Mutating a minibinder against a PqqD family protein

The target is a PqqD family protein from the Bacteroidota/Chlorobiota group.

Target sequence: MLKLKSNVAISESGFVFDAGTGDSFSLNATGLEIVQLIQAGKDFPEILKILSEKYEVDPESFERYYYDFVATLKQMNLFVHHGEE

Starting minibinder sequence: YEEVVKKLEKANIDDPKEVMRLLKELLKELQEHPFSDETLDRVDEAIDVLLEKYKNNEEMMRMILIVKIARLNQYPPPPKNQ

The predicted pose of the binder on its target:
């Protein structure tokens, strides 16, 4: 299970601050919801189902976007990987 | 905003100061304006080139990834009530 580092803050508006690096950026509503669902323990199929209720989602396009988004967040070192996944 | 993408495509990507400046400009434009699908394809291509070029430069990688997030923010599909 992916878990955000304790020094990473996300606001309800999607603003993200990493106190370790000093970096900040914003997530749109979709990105914020994905992170929140990941933190709630949801996997890709569950997240796709939930977001398909709000948006006209093409599953193939969303799958590419989702994994690209998650990979980007991992590259930004926002998640804890100390043997927990 | 298409001008910043053209500049980035034609920039000397071996000059990290110029690349950093253009990335900051692109970030601002991505945050302020929706981009067309055609322009987003060009942005994706430019990001991929820069990620490979600067994979060992931590400062550049952080900025490129922040720009990548802003590009990904151009994706949600239209709401169902469009």
């Amino acid at each position: 299970m992916l878990k955000l580092k304790s020094n990473v803050a996300i606001s309800e508006s999607g603003f993200v601050f990493d106190a370790g690096t000093g970096d900040s950026f914003s997530l749109n509503a979709t990105g914020l919801e994905i992170v929140q669902l990941i933190q709630a323990g949801k996997d890709f199929p569950e997240i796709l189902k939930i977001l398909s209720e709000k948006y006209e989602v093409d599953p193939e396009s969303f799958e590419r976007y989702y994994y690209d988004f998650v990979a980007t967040l991992k590259q930004m070192n926002l998640f804890v990987h100390h043997g927990e996944e | 905003y298409e001008e910043v993408v053209k500049k980035l495509e034609k920039a000397n990507i071996d000059d990290p100061k110029e690349v950093m400046r253009l990335l900051k400009e692109l970030l601002k434009e991505l945050q302020e304006h929706p981009f067309s699908d055609e322009t987003l394809d060009r942005v994706d291509e430019a990001i991929d080139v820069l990620l490979e070029k600067y994979k060992n430069n931590e400062e550049m990688m952080r900025m490129i990834l922040i720009v990548k997030i802003a590009r990904l923010n151009q994706y949600p599909p239209p709401p169902k009530n469009q």

All structures here are computed, so every effect on binding is a prediction, not a measurement.

The first trial makes L72I in the starting design, our initial reference. Leu72, in the binder's fourth helix, rests against target Tyr65, Asp68 and Phe69. My read on the prediction for L72I is that there is probably no real difference. Ile72 keeps those partners, suggesting that either aliphatic shape fits. Binder Arg62 and Asn81 also pick up contacts, to no evident benefit. Leucine stays.

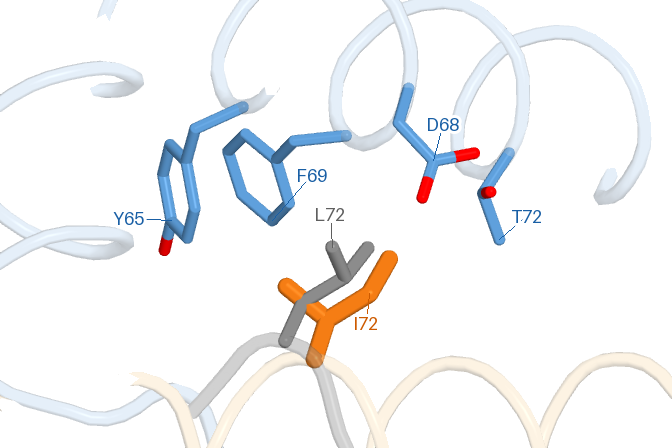
L72I beside target Tyr65, Asp68, Phe69 and Thr72, with the old side chain gray, the new one orange and target residues blue. In every panel, a dashed line is a polar contact in that particular model; only those that persist from model to model count as bonds in the text.

Next is Y75T. Binder Tyr75, in the loop after that helix, touches target Phe62 and Tyr65 and hydrogen-bonds through its backbone to target Asn28. With Y75T, the binder is predicted to hold the target about as tightly. Threonine loses Phe62 but keeps the other contacts, so the ring seems dispensable. The reference is unchanged.

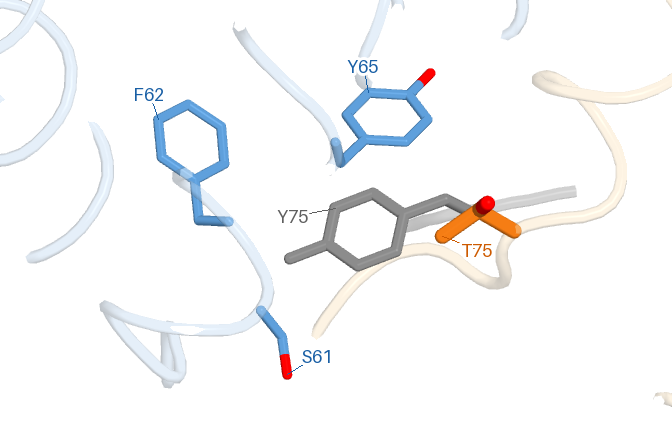
Y75T near target Ser61, Phe62 and Tyr65.

V67A trims a fourth-helix residue that makes no lasting contact with the target. For the binder carrying V67A, predicted association is on par with the reference. Alanine also stays out of the interface, which probably explains the tie, and valine is retained.

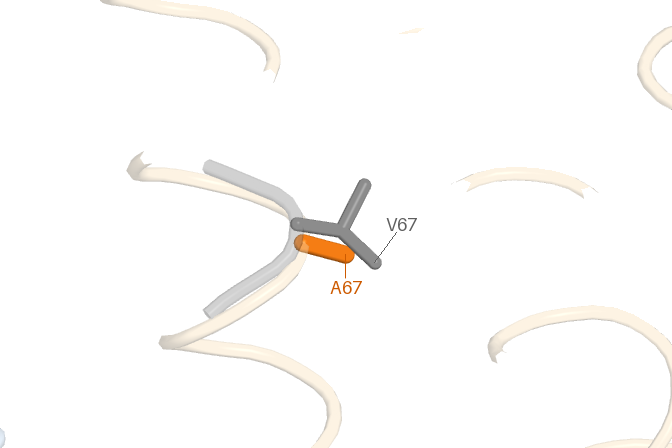
V67A, with no target residue close enough to draw.

P76V replaces a binder loop proline that just grazes target Thr30. With this mutation, predicted binding goes up. Val76 itself only brushes target Asn28, but binder Tyr75 and Pro77 now meet target Thr30, and binder Pro78 meets target Glu56. Removing proline's backbone constraint may let the neighboring residues settle onto the target. This design becomes the reference.

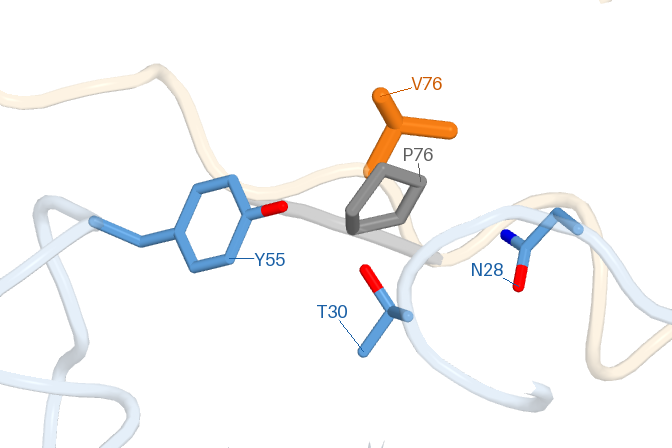
P76V near target Asn28, Thr30 and Tyr55.

K10E, N12D and L27K change the binder's first two helices and the loop between them, at sites with no steady target partner. With all three included, the binder is expected to track the reference closely. The new residues find no partners either, so their charges probably matter little to the interface. None is kept.

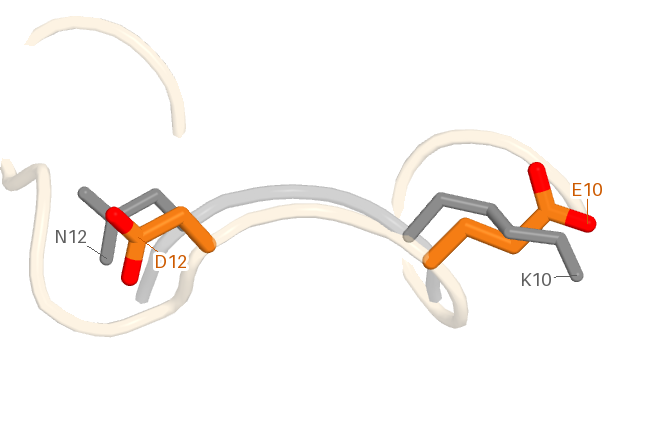
K10E and N12D, with no target residue in drawing range.

R62V, L65A and I69V come together in the fourth helix. Binder Arg62 forms a salt bridge with target Asp23, Leu65 lies against target Gln75 and Met76, and Ile69 sits among target Phe25, Phe69, Thr72 and Met76. Upon these mutations, the complex is predicted to form far less readily. Val62 scarcely reaches Asp23, Ala65 keeps its partners, and Val69 retains only Phe25. Binder Met61 gains contact with target Gln75, but binder Lys68 loses its salt bridge to target Asp68. Poorer filling of the hydrophobic patch is a plausible cause, though no single mutation can be blamed. The reference stands.

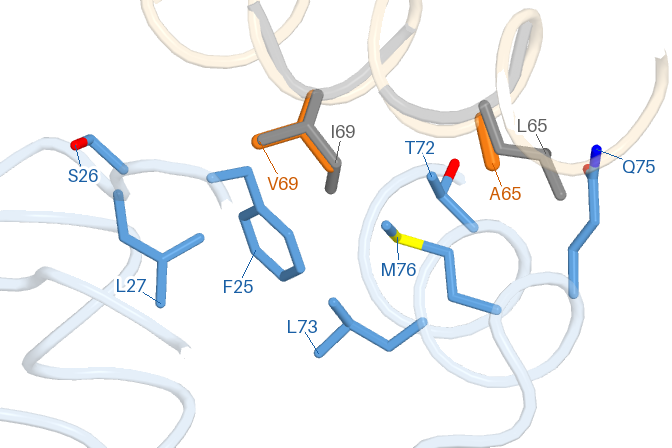
I69V and L65A amid target residues including Phe25, Thr72, Gln75 and Met76.

The next trial combines K68N, I69S and L72Y. Binder Lys68 pairs with target Asp68 and touches Thr72, Ile69 covers the patch around target Phe25, and Leu72 meets target Tyr65, Asp68, Phe69 and Thr72. I read this prediction as a large loss in affinity. The salt bridge disappears, and Ser69 touches only Phe25. Binder Asn68 and Tyr72 both hydrogen-bond to target Thr72, and Tyr72 also to the backbone of target Asp68. These bonds apparently cannot make up for the lost charge pairing and nonpolar contact, although the mutations are not separated. All are dropped.

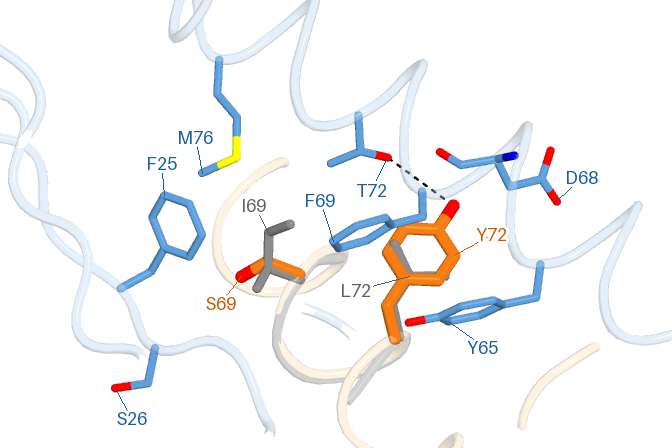
L72Y and I69S facing target residues including Phe25, Tyr65, Asp68, Phe69 and Thr72.

E3D, E32A and T39E alter one residue in each of the binder's first three helices, none in sustained contact with the target. With these mutations, the modeled binder appears to bind more tightly. The replacements make no steady contact either, so the contacts do not explain the gain or show which mutation matters. All three join P76V in the new reference.

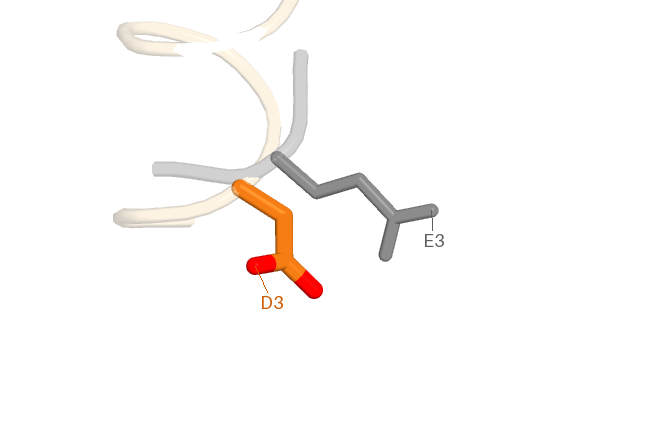
E3D, with no target residue near enough to show.

I69S now accompanies N73Q and K80D. In this reference, binder Ile69 touches target Phe25, Thr72 and Met76. Binder Asn73 lies against target Leu27 and hydrogen-bonds to the backbone of Ser26 and Asn28. In the binder's tail, Lys80 runs along target Lys54, Tyr55 and Glu56 and bonds to the backbone of Ser52 and Lys54. For the binder carrying all three, predicted association is strongly disfavored relative to the reference. Ser69 only skims the hydrophobic patch, Gln73 preserves the asparagine's bonds, and Asp80 lets go of Ser52 and Glu56. Binder Lys68 also loses its salt bridge, and Tyr75 its bond to target Asn28. A small polar residue at 69 is again a suspect, as is a negative charge near Glu56, but neither is isolated. The set is discarded.

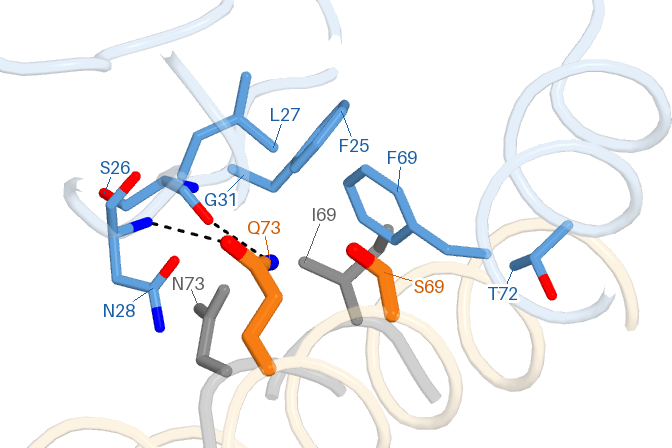
N73Q and I69S beside target residues including Phe25, Ser26, Leu27, Asn28 and Phe69.

N12D is tried alone, at a binder loop position with no regular target contact. Predicted binding with N12D stays put. Aspartate likewise engages nothing on the target, consistent with the earlier tie that included it. Asparagine remains.

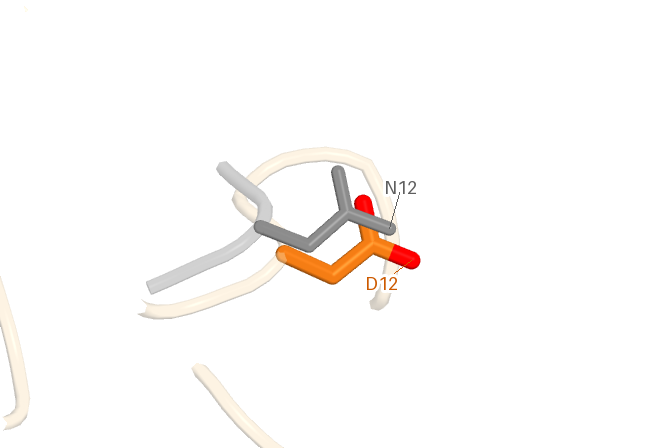
N12D, with no target residue close enough to appear.

R62K swaps the binder arginine that pairs with target Asp23. With R62K included, the binder is expected to perform much like the reference. Lysine keeps the salt bridge, and binder Ile69 adds contact with target Leu27. Either positive side chain seems to serve, and the reference keeps arginine.

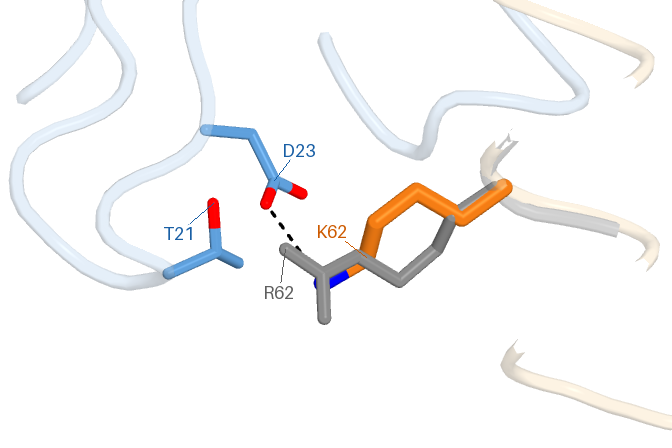
R62K near target Thr21 and Asp23.

K68R exchanges the binder lysine that bridges to target Asp68 and leans on target Thr72. Upon K68R, the complex is predicted to form about as readily. Arginine preserves the bridge and adds a hydrogen bond to Thr72, while binder Leu72 loses touch with that threonine. Keeping the charge may matter more than the extra bond. The mutation is not adopted.

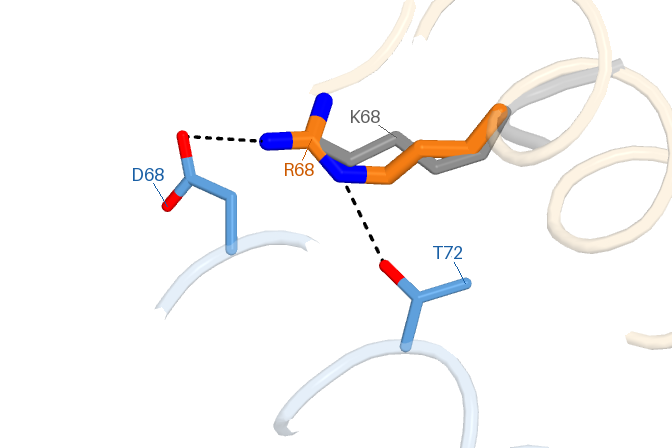
K68R next to target Asp68 and Thr72.

R62H returns to the binder's salt bridge with target Asp23. My read on the computed result is that affinity probably does not change much. Histidine makes only glancing contact with Asp23, which suggests that this bridge contributes little and that the earlier loss with R62V, L65A and I69V may owe more to the latter two. Arginine stays.

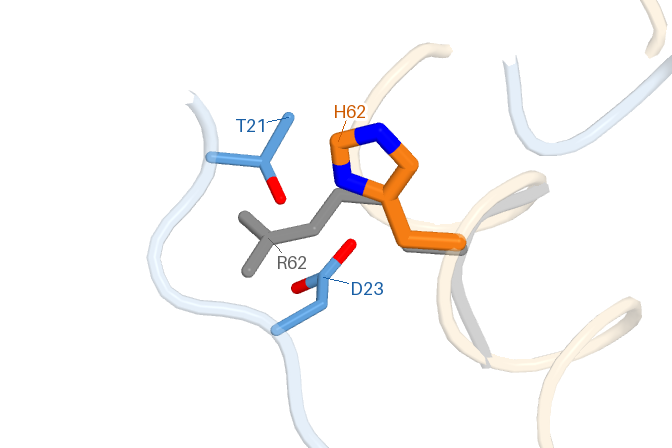
R62H near target Thr21 and Asp23.

L65K changes the binder leucine lying against target Gln75 and Met76. With L65K, the binder is predicted to bind less tightly. Lysine keeps both neighbors and even hydrogen-bonds to the backbone of Gln75. The likely cost is partly burying a charge beside nonpolar Met76, where leucine sheds water easily. Leucine is retained.

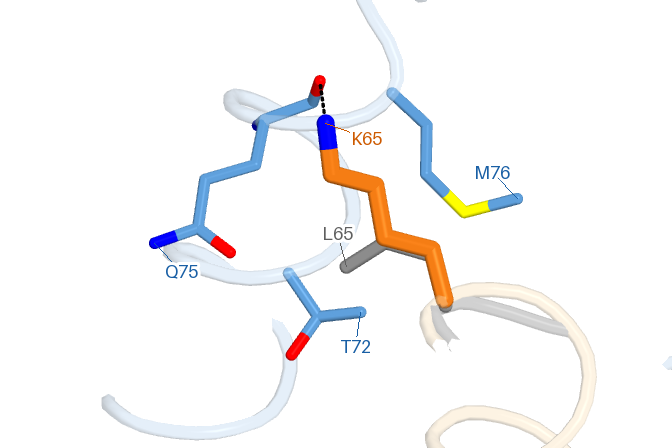
L65K beside target Thr72, Gln75 and Met76.

L72F replaces the binder leucine nestled among target Tyr65, Asp68, Phe69 and Thr72. For the binder carrying L72F, modeled association is disfavored relative to the reference. Phenylalanine has the same partners, but binder Ile69 trades target Thr72 for Leu27, and binder Lys68 gains a hydrogen bond to that threonine. Since isoleucine is tolerated here, the larger ring may be disturbing the fit around it. The reference is unchanged.

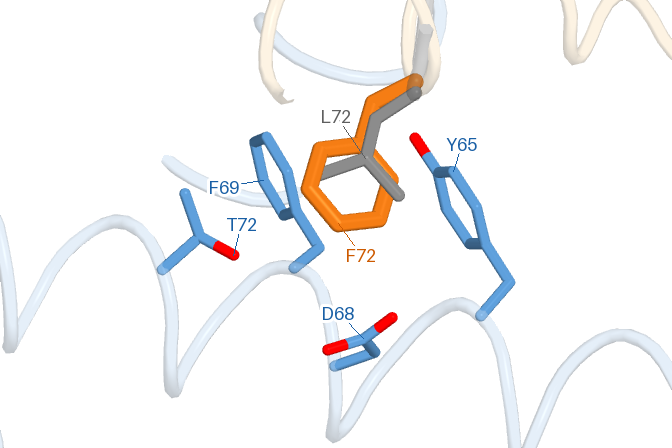
L72F among target Tyr65, Asp68, Phe69 and Thr72.

Y1S changes the binder's first residue, which has no persistent contact with the target. With Y1S, predicted binding goes up. Serine has no such contact either, so the interface offers no explanation. The mutation is carried forward.

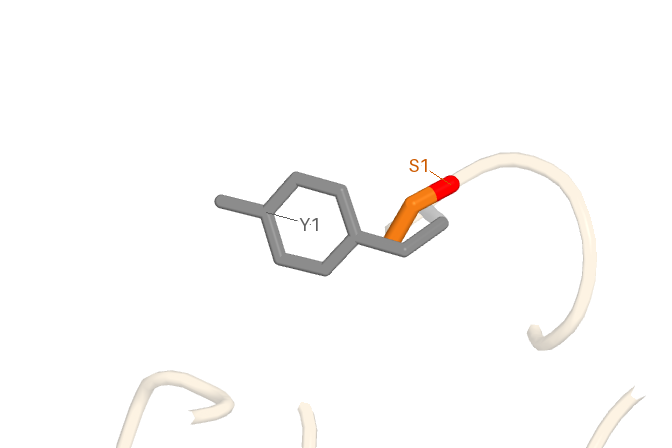
Y1S, with no target residue near enough to draw.

The best design overall carries Y1S, E3D, E32A, T39E and P76V, and is predicted to bind far better than the start, with a confidently modeled interface.

Final sequence: SEDVVKKLEKANIDDPKEVMRLLKELLKELQAHPFSDEELDRVDEAIDVLLEKYKNNEEMMRMILIVKIARLNQYVPPPKNQ

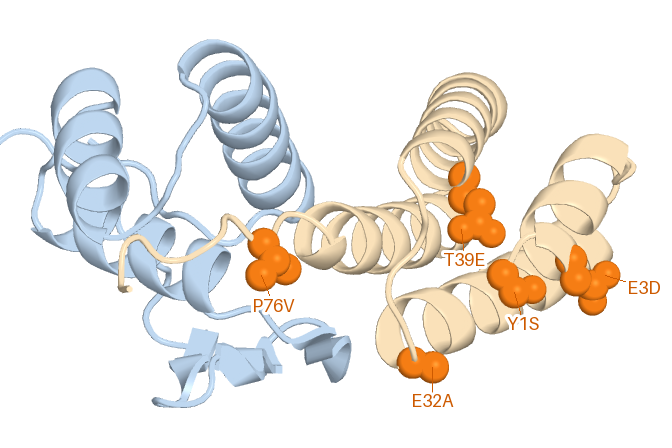
The whole final complex, with the target pale blue, the binder pale orange and side chains that differ from the start as orange spheres.

For this target, the predictions favor a binder helix with aliphatic side chains at 65, 69 and 72: leucine against target Met76, isoleucine on the patch around target Phe25, and leucine or isoleucine beside target Tyr65 and Phe69. They favor lysine or arginine at binder position 68, opposite target Asp68. That salt bridge is missing in every large loss, though it is never removed alone. Binder Asn73 supplies an amide that bonds to the target backbone, while position 62 accepts arginine, lysine or histidine.

Beyond the helix, the predictions accept tyrosine or threonine at binder position 75 and prefer valine to proline at 76, with Pro77, Pro78 and Lys80 lying along target Thr30 and the stretch from Ser52 to Glu56. They disfavor lysine at 65, phenylalanine at 72 and combinations that shrink Ile69, even when new hydrogen bonds appear. Some mutations outside the interface also improve predicted binding, for reasons the contacts do not reveal.